Designing a minibinder for the actinorhodin acyl carrier protein

The surface this binder covers is mostly acidic. It takes in a loop rich in aspartate and glutamate, a neighboring helix with exposed leucines and some arginines farther along, and the stretch just beyond that helix. It belongs to the acyl carrier protein of the Act minimal polyketide synthase from actinomycetes.

Target sequence: MKELTLDDLRSLMRLSAGEDESIDLDGDIIDTTFKDLAYDSLAVLEMASRLERDWGVIVPDEVAATLETPRAVLDYVNERAAVN

Starting binder, 80 residues: SPKELTKEQVKKLYELFSESPNYRKNMRKVRKKEPELGSIEELAEYLSEILSPFKFFLEKRFPGYDVKDIFLKLFEYSQQ

Here is the predicted structure of the unmutated complex.
Amino acid sequence: MKELTLDDLRSLMRLSAGEDESIDLDGDIIDTTFKDLAYDSLAVLEMASRLERDWGVIVPDEVAATLETPRAVLDYVNERAAVN
Amino acid sequence: SPKELTKEQVKKLYELFSESPNYRKNMRKVRKKEPELGSIEELAEYLSEILSPFKFFLEKRFPGYDVKDIFLKLFEYSQQ
């Protein structure tokens, strides 16, 4: 199973909320909060649902609410996807 | 066969979705397009396209439901 990269996450974020927001997702976003990225809570939950489908990592809604930055998401998913 | 949401379920989903700026922005696009659509089927297809960013949220939480029908029910609820 391959590692989730920041570029993979950018693609998921665009699909989960659309790309017409004011924040540049191609920039240095790894430690910017989803709140500061204008990424609302429903968009975060959609992203979590796509991660479950595409990477097989279950992200319960209450856990998704605790993942405040792209870094937190990458860490959570990659820790759980590393079966070996 | 697809399940159908109850009125109470539609109300709760509408309350959740209406708090999302992304949902509201996409619904403005739908309302602007609606006069050009000639049938309920065309509306349902357009809703499905515009609201695709909400598809997997609904699929995860409402397995066995037709997401296109959920989007249509939310739209119809908003017109009350």
């Amino acid at each position: 199973m391959k590692e989730l990269t920041l570029d993979d996450l950018r693609s998921l974020m665009r699909l989960s909320a659309g790309e017409d927001e004011s924040i540049d997702l191609d920039g240095d976003i790894i430690d910017t909060t989803f709140k500061d990225l204008a990424y609302d809570s429903l968009a975060v939950l959609e992203m979590a649902s796509r991660l479950e489908r595409d990477w097989g990592v279950i992200v319960p809604d209450e856990v998704a609410a605790t993942l405040e930055t792209p870094r937190a998401v990458l860490d959570y998913v990659n820790e759980r996807a590393a079966v070996n | 066969s697809p399940k159908e949401l109850t009125k109470e379920q539609v109300k709760k989903l509408y309350e959740l979705f209406s708090e999302s700026p992304n949902y509201r922005k996409n619904m403005r696009k739908v309302r602007k397009k609606e006069p050009e659509l000639g049938s309920i089927e065309e509306l349902a297809e357009y809703l499905s396209e515009i609201l695709s960013p909400f598809k997997f949220f609904l699929e995860k939480r409402f397995p066995g439901y037709d997401v296109k029908d959920i989007f249509l029910k939310l739209f119809e609820y908003s017109q009350q």

All structures and effects here are computed, and none has been confirmed by experiment. Each mutant is compared with the parent, the best design up to that point, and every swap is in the binder.

What does L16M/P21Y do to the starting design? Result: it is predicted to bind more weakly. In the parent, Leu16 in the first helix only grazes the target's Leu42, while Pro21 in the second helix rests against the target's Asp40. The mutant has no reliable modelled placement, so the loss cannot be traced to either swap.

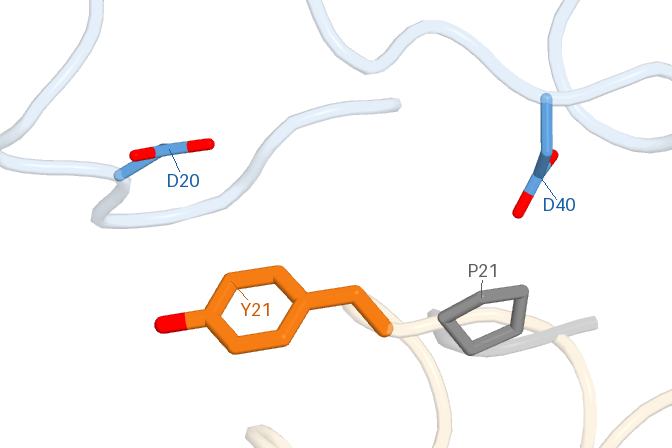
P21Y near the target's Asp20 and Asp40, with the old side chain gray, the new one orange and target residues blue. Only one of the repeated predictions is pictured each time, with dashes for its possible hydrogen bonds; the description keeps to bonds found in a majority of the models.

How does K25N/R61Y compare? Result: this pair is expected to hurt. The parent's Lys25 forms a salt bridge with the target's Asp20, and its Arg61, in the fourth helix, pairs with the target's Asp61 and hydrogen bonds to Ser49. Removing positive charge opposite an acidic surface is a plausible cost, though the mutant's pose is too uncertain to check.

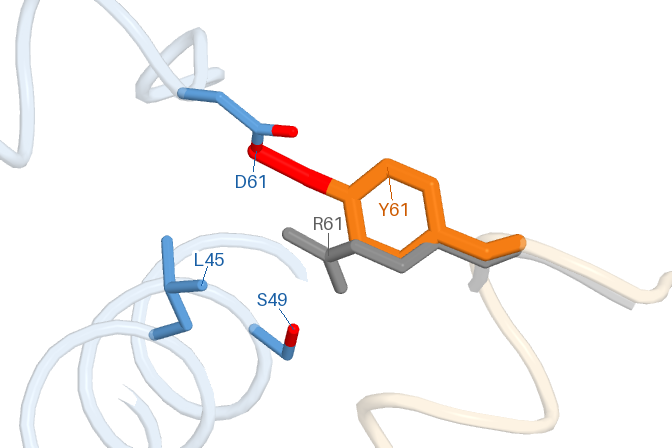
R61Y with the target's Leu45, Ser49 and Asp61.

What about K55S/F57Y, in the fourth helix? Result: the mutant is expected to be a stronger binder, and it becomes the parent. Position 55 hardly meets the target with either side chain. Tyr57 gives up the phenylalanine's contact with the target's Leu42 but stays against Leu45, and its hydroxyl can now hydrogen bond to Asp61. The binder's Leu16 settles onto both leucines, while its Arg61 loses the salt bridge. A ring with a polar tip seems to suit this boundary between greasy and acidic surface, although the swaps are not tested separately.

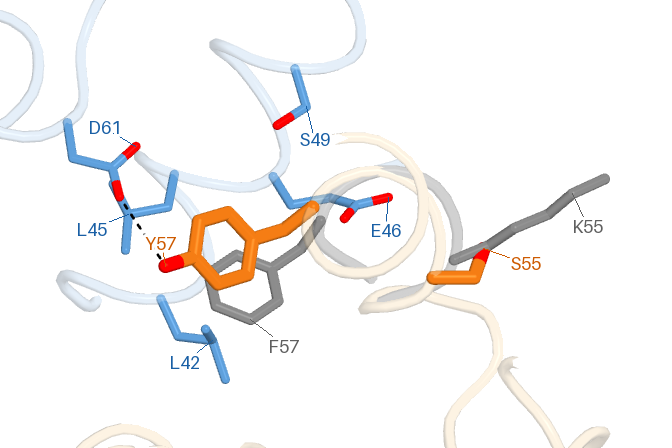
F57Y and K55S with the target's Leu42, Leu45, Glu46 and Asp61.

What happens with F54L/F56G? Result: the swaps are predicted to weaken binding. Leu54, in the loop before the fourth helix, still touches the target's Leu42. Gly56 keeps the backbone hydrogen bond to the target's Glu46, but has no side chain to lay against Arg50 and Arg53. The binder's Leu16 also leaves Leu42, and its Pro21 leaves Asp40, so lost packing is a likely cause.

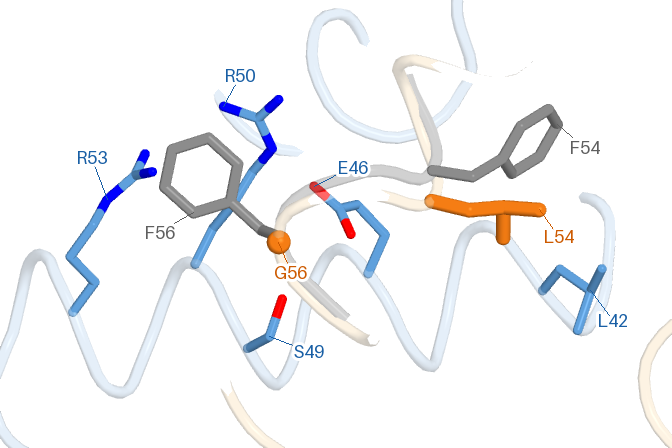
F56G and F54L with the target's Leu42, Glu46, Arg50 and Arg53.

How does N22Y/K60R fare? Result: it is inferior by the score. Asn22, in the second helix, hydrogen bonds to the target's Asp40 through both backbone and side chain, and Tyr22 trades that for contact with Glu21. In the fourth helix, Arg60 keeps the lysine's salt bridges to the target's Glu52 and Asp61, exchanging a hydrogen bond to Val59's backbone for one to Ser49. Letting go of Asp40 looks the likelier cost.

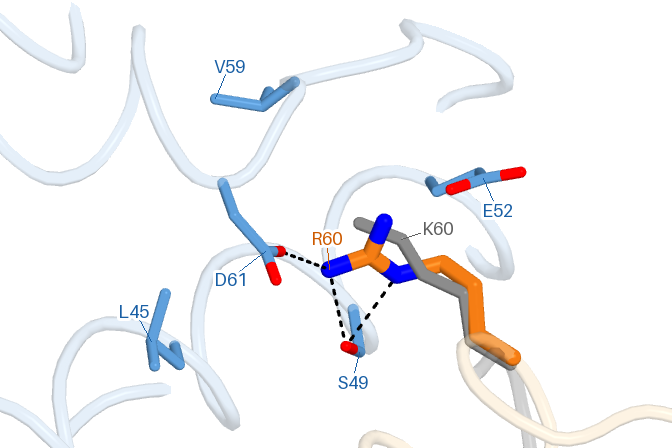
K60R with the target's Ser49, Glu52, Val59 and Asp61.

And N22H on its own? Result: predicted binding is about the same, and the parent stays. His22 retains the backbone bond to the target's Asp40, while its ring hydrogen bonds to Glu21 and the backbone of Ala38. The asparagine's side-chain bond to Asp40 is evidently replaceable.

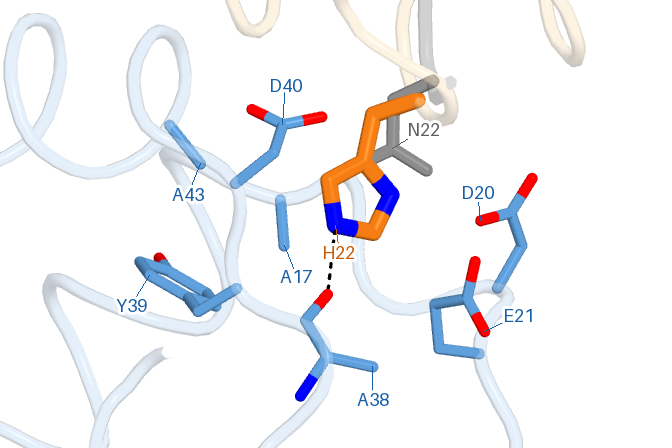
N22H with the target's Glu21, Ala38 and Asp40.

What does F56K do? Result: it is expected to make little difference, and it is not kept. Lys56 preserves the backbone bond to the target's Glu46 and lies along Glu46, Arg50 and Arg53. Its long carbon chain may stand in for the ring well enough to offset the positive charge it brings near Arg53.

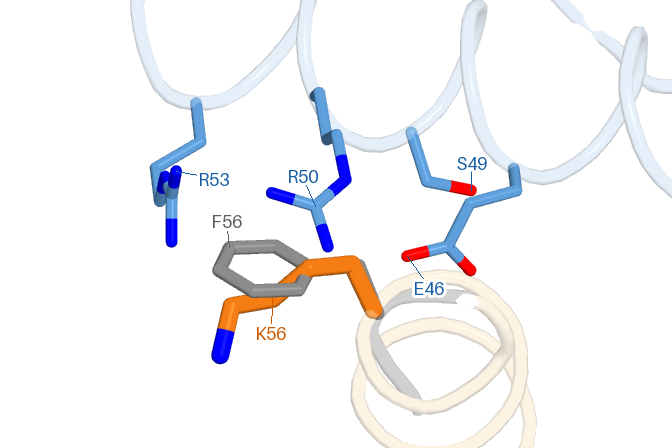
F56K with the target's Glu46, Arg50 and Arg53.

What comes of F54R/Y57L? Result: this mutant is predicted to bind far more weakly. Its position on the target is uncertain, so only the parent's contacts offer clues. Arginine replaces a ring that sat on the target's hydrophobic Leu42, and leucine has no hydroxyl to offer Asp61. A bulky charge beside Leu42 could well be costly.

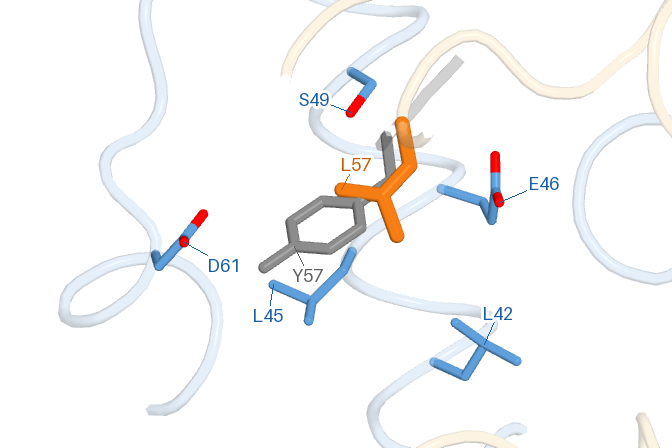
Y57L with the target's Leu42, Leu45 and Asp61.

What if Y57L is paired with K60M? Result: the mutant is roughly level with the parent by the score, and is set aside. Leu57 covers the target's Leu42, Leu45 and Glu46 and keeps its backbone bond to Glu46. Met60 rests on Ser49 and Glu52 without the lysine's salt bridges, but the binder's Arg61 pairs with the target's Asp61 again. These gains seem to balance the losses, which casts more suspicion on Arg54 in the previous mutant.

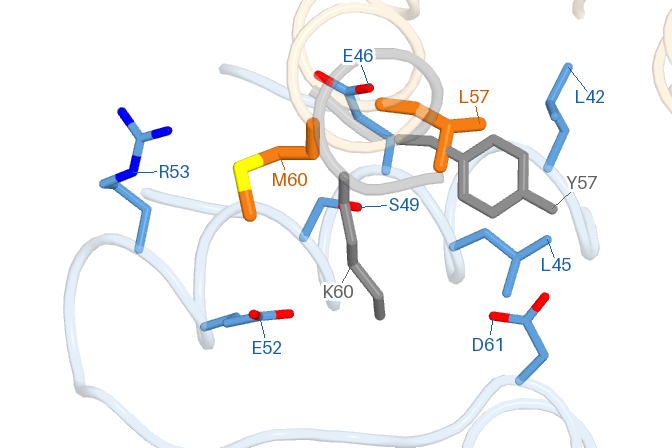
Y57L and K60M with the target's Leu42, Leu45, Glu46, Glu52 and Asp61.

How about N22D/F56M? Result: it is expected to be a weaker binder. No dependable pose emerges. Aspartate puts a negative charge where the asparagine bonded to the target's Asp40, which suggests repulsion, but replacing the ring that lay on Arg50 and Arg53 with a flexible methionine may also contribute.

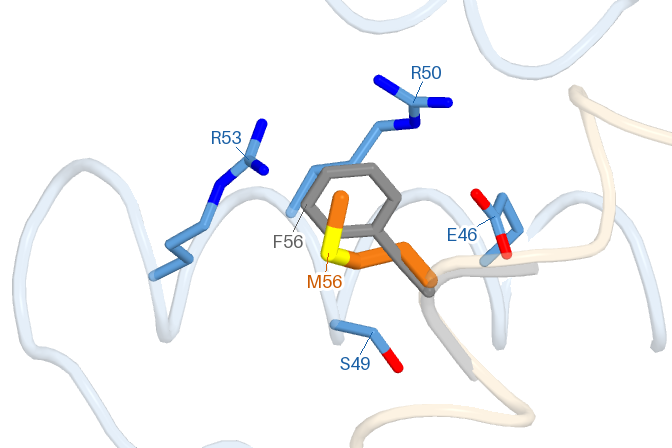
F56M with the target's Glu46, Arg50 and Arg53.

Where does Y57L/K60L land? Result: the combination is expected to hurt. Much as Met60 did, Leu60 touches the target's Ser49 and Glu52, and the binder's Arg61 recovers its salt bridge. This time, however, Leu57 loses its backbone bond to the target's Glu46, and the binder's Asn22 loses a bond to Asp40. Only position 60 differs from Y57L/K60M, so branched leucine appears to fit there less comfortably than methionine.

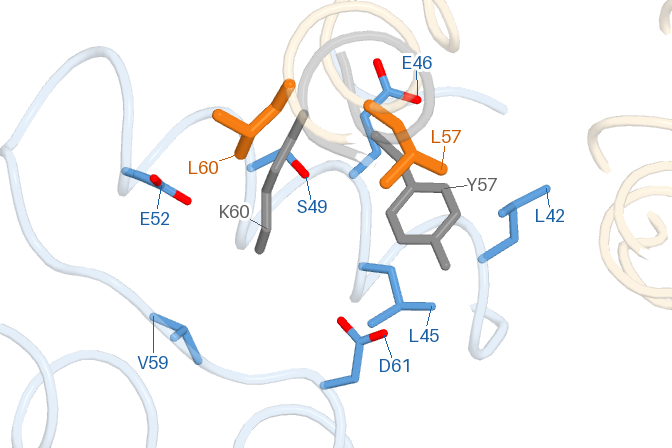
Y57L and K60L with the target's Leu45, Glu46, Ser49 and Glu52.

What is the effect of N22I/F54G? Result: the mutant is predicted to bind much more tightly, and it is the new parent. Ile22 keeps the backbone bond to the target's Asp40 and packs against that residue and Ala17. Gly54 gives up the ring's contact with the target's Leu42, but its backbone and that of Ser55 now hydrogen bond to Glu46. The binder's Tyr23 also comes onto Leu42. Glycine probably lets the loop approach Glu46 more closely, though the credit belongs to the pair.

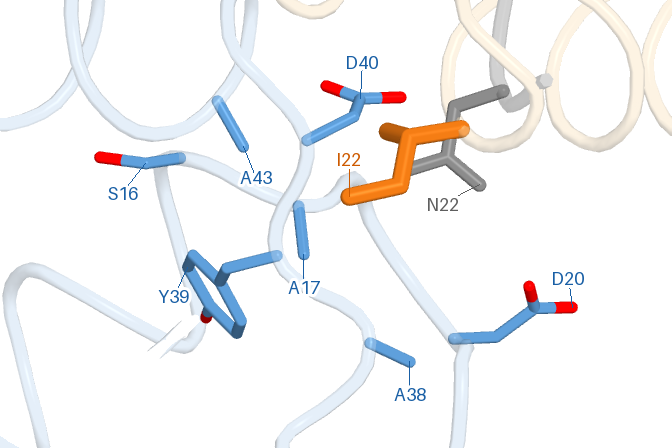
N22I with the target's Ala17 and Asp40.

What does P53I/F56E do to this parent? Result: it is predicted to weaken binding. Glu56 makes a salt bridge with the target's Arg53, but Ile53, in the binder's loop, contacts Leu42 and Ala43 where the proline touched Ala17 and Gly18. The binder's Leu16 and Tyr23 lose Leu42, and its Ile22 loses Ala17. The new charge pair apparently cannot repay the disturbed packing.

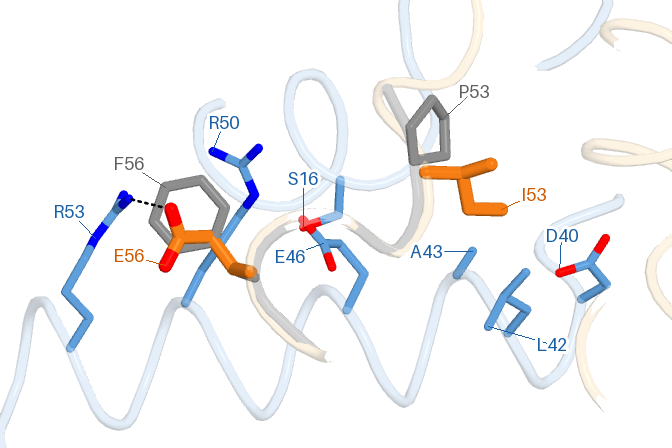
F56E and P53I with the target's Leu42, Ala43, Glu46 and Arg53.

What about Y23F, in the second helix? Result: this swap is expected to help, and it is carried forward. Either ring sits on the target's Leu42, so dropping the hydroxyl may simply suit a nonpolar spot. Nearby, the binder's Ile22 gains contact with the target's Ile23 and Tyr39, and its Lys25 hydrogen bonds to Ser22. The gain comes despite Lys60 losing its salt bridge to the target's Asp61.

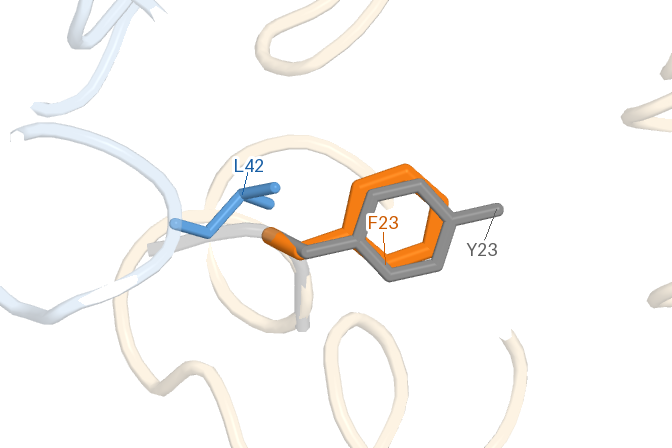
Y23F with the target's Leu42.

How does L16V/I22K perform? Result: it is expected to be a far weaker binder. The shorter Val16 loses the target's Leu42 and scarcely reaches Leu45. Lys22 lies against Glu21 and Asp40 without forming a salt bridge, and it forfeits the backbone bond to Asp40 and the packing on Ala17, Ile23 and Tyr39. The binder's Lys25 also parts from the target's Asp20. Extra positive charge seems a poor substitute for a close hydrophobic fit.

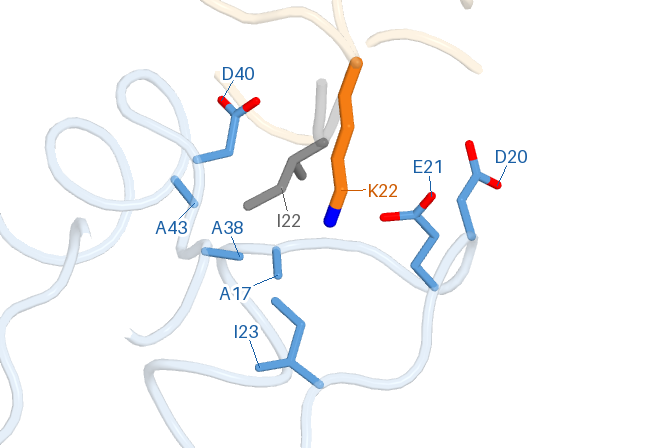
I22K with the target's Ala17, Glu21, Ile23 and Asp40.

What happens with S20A/Y57W? Result: the mutant is greatly inferior by the score. Ala20, in the loop after the first helix, cannot make the serine's hydrogen bond to the target's Asp40. Trp57 keeps the tyrosine's partners, yet the binder's Leu16 comes off Leu42 and Leu45, and its Ile22 leaves the target's Ile23. The larger ring may crowd the interface, the missing hydroxyl may loosen it, or both.

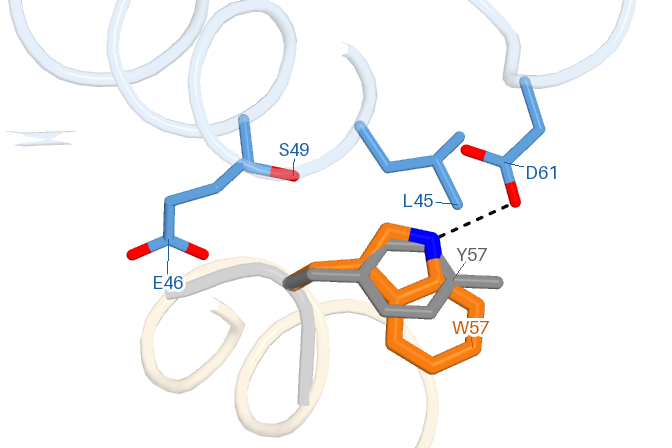
Y57W with the target's Leu45, Glu46 and Asp61.

And F17M/F23L? Result: the pair is predicted to weaken binding sharply. Met17, in the first helix, and Leu23 still touch the target's Leu42, so their own contacts do not explain the drop. Farther along, the binder's Asn26 and Lys29 lose their hold on the target's Gly18 and Glu19. Perhaps the rings help position the second helix against that loop.

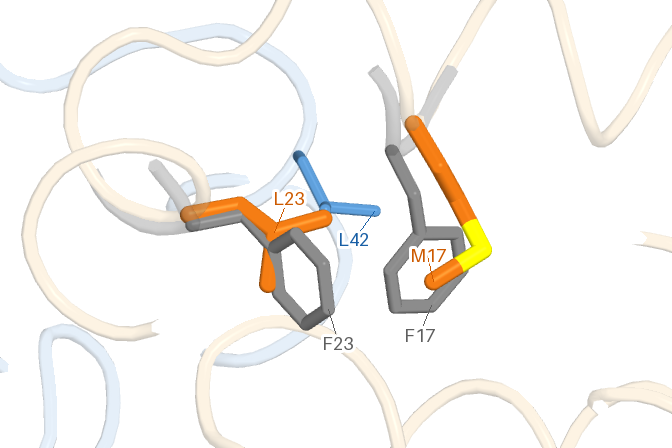
F23L and F17M with the target's Leu42.

The best design overall carries N22I/Y23F/F54G/K55S/F57Y. It has a confidently modelled interface and is predicted to bind much more tightly than the starting design.

Final binder: SPKELTKEQVKKLYELFSESPIFRKNMRKVRKKEPELGSIEELAEYLSEILSPGSFYLEKRFPGYDVKDIFLKLFEYSQQ

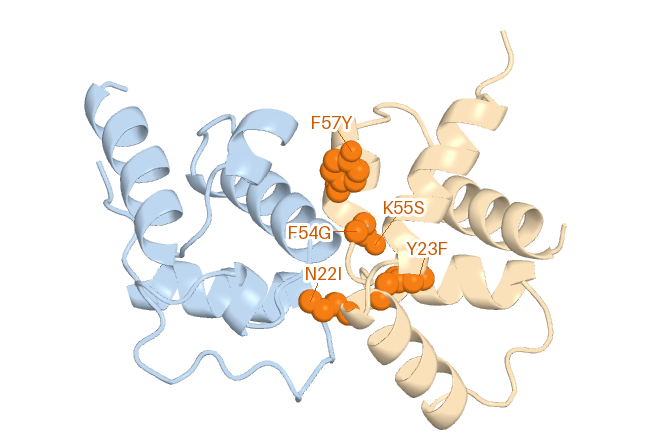
The whole final complex, with the target pale blue, the binder pale orange and side chains that differ from the start as orange spheres.

The predictions favor a hydrophobic cover for the target's Leu42 and Leu45, made of leucine at binder position 16, phenylalanine at 17 and 23, and tyrosine at 57, which also reaches the target's Asp61. Around the target's Asp40, they favor serine at binder position 20, proline at 21 and isoleucine at 22, with the backbone bond intact. The target's Glu46 is best met by the backbone of binder residues 54 to 57, with proline at 53 and glycine at 54. Binder position 56 suits phenylalanine or lysine lying along the target's arginines. At the edges, the binder's Lys25, Lys29 and Lys60 pair with the target's Asp20, Glu21 and Glu52, though Lys60 can be traded away when other contacts compensate.

The predictions disfavor mutants with a charge or a tyrosine at binder position 22, arginine at 54, no side chain at 56, tryptophan at 57, or smaller side chains at 16, 17 and 23. Those warnings come from paired swaps, so each is provisional. Acidic as this surface is, the modelled gains go with closer packing and well-placed hydrogen bonds, and none involves adding charge.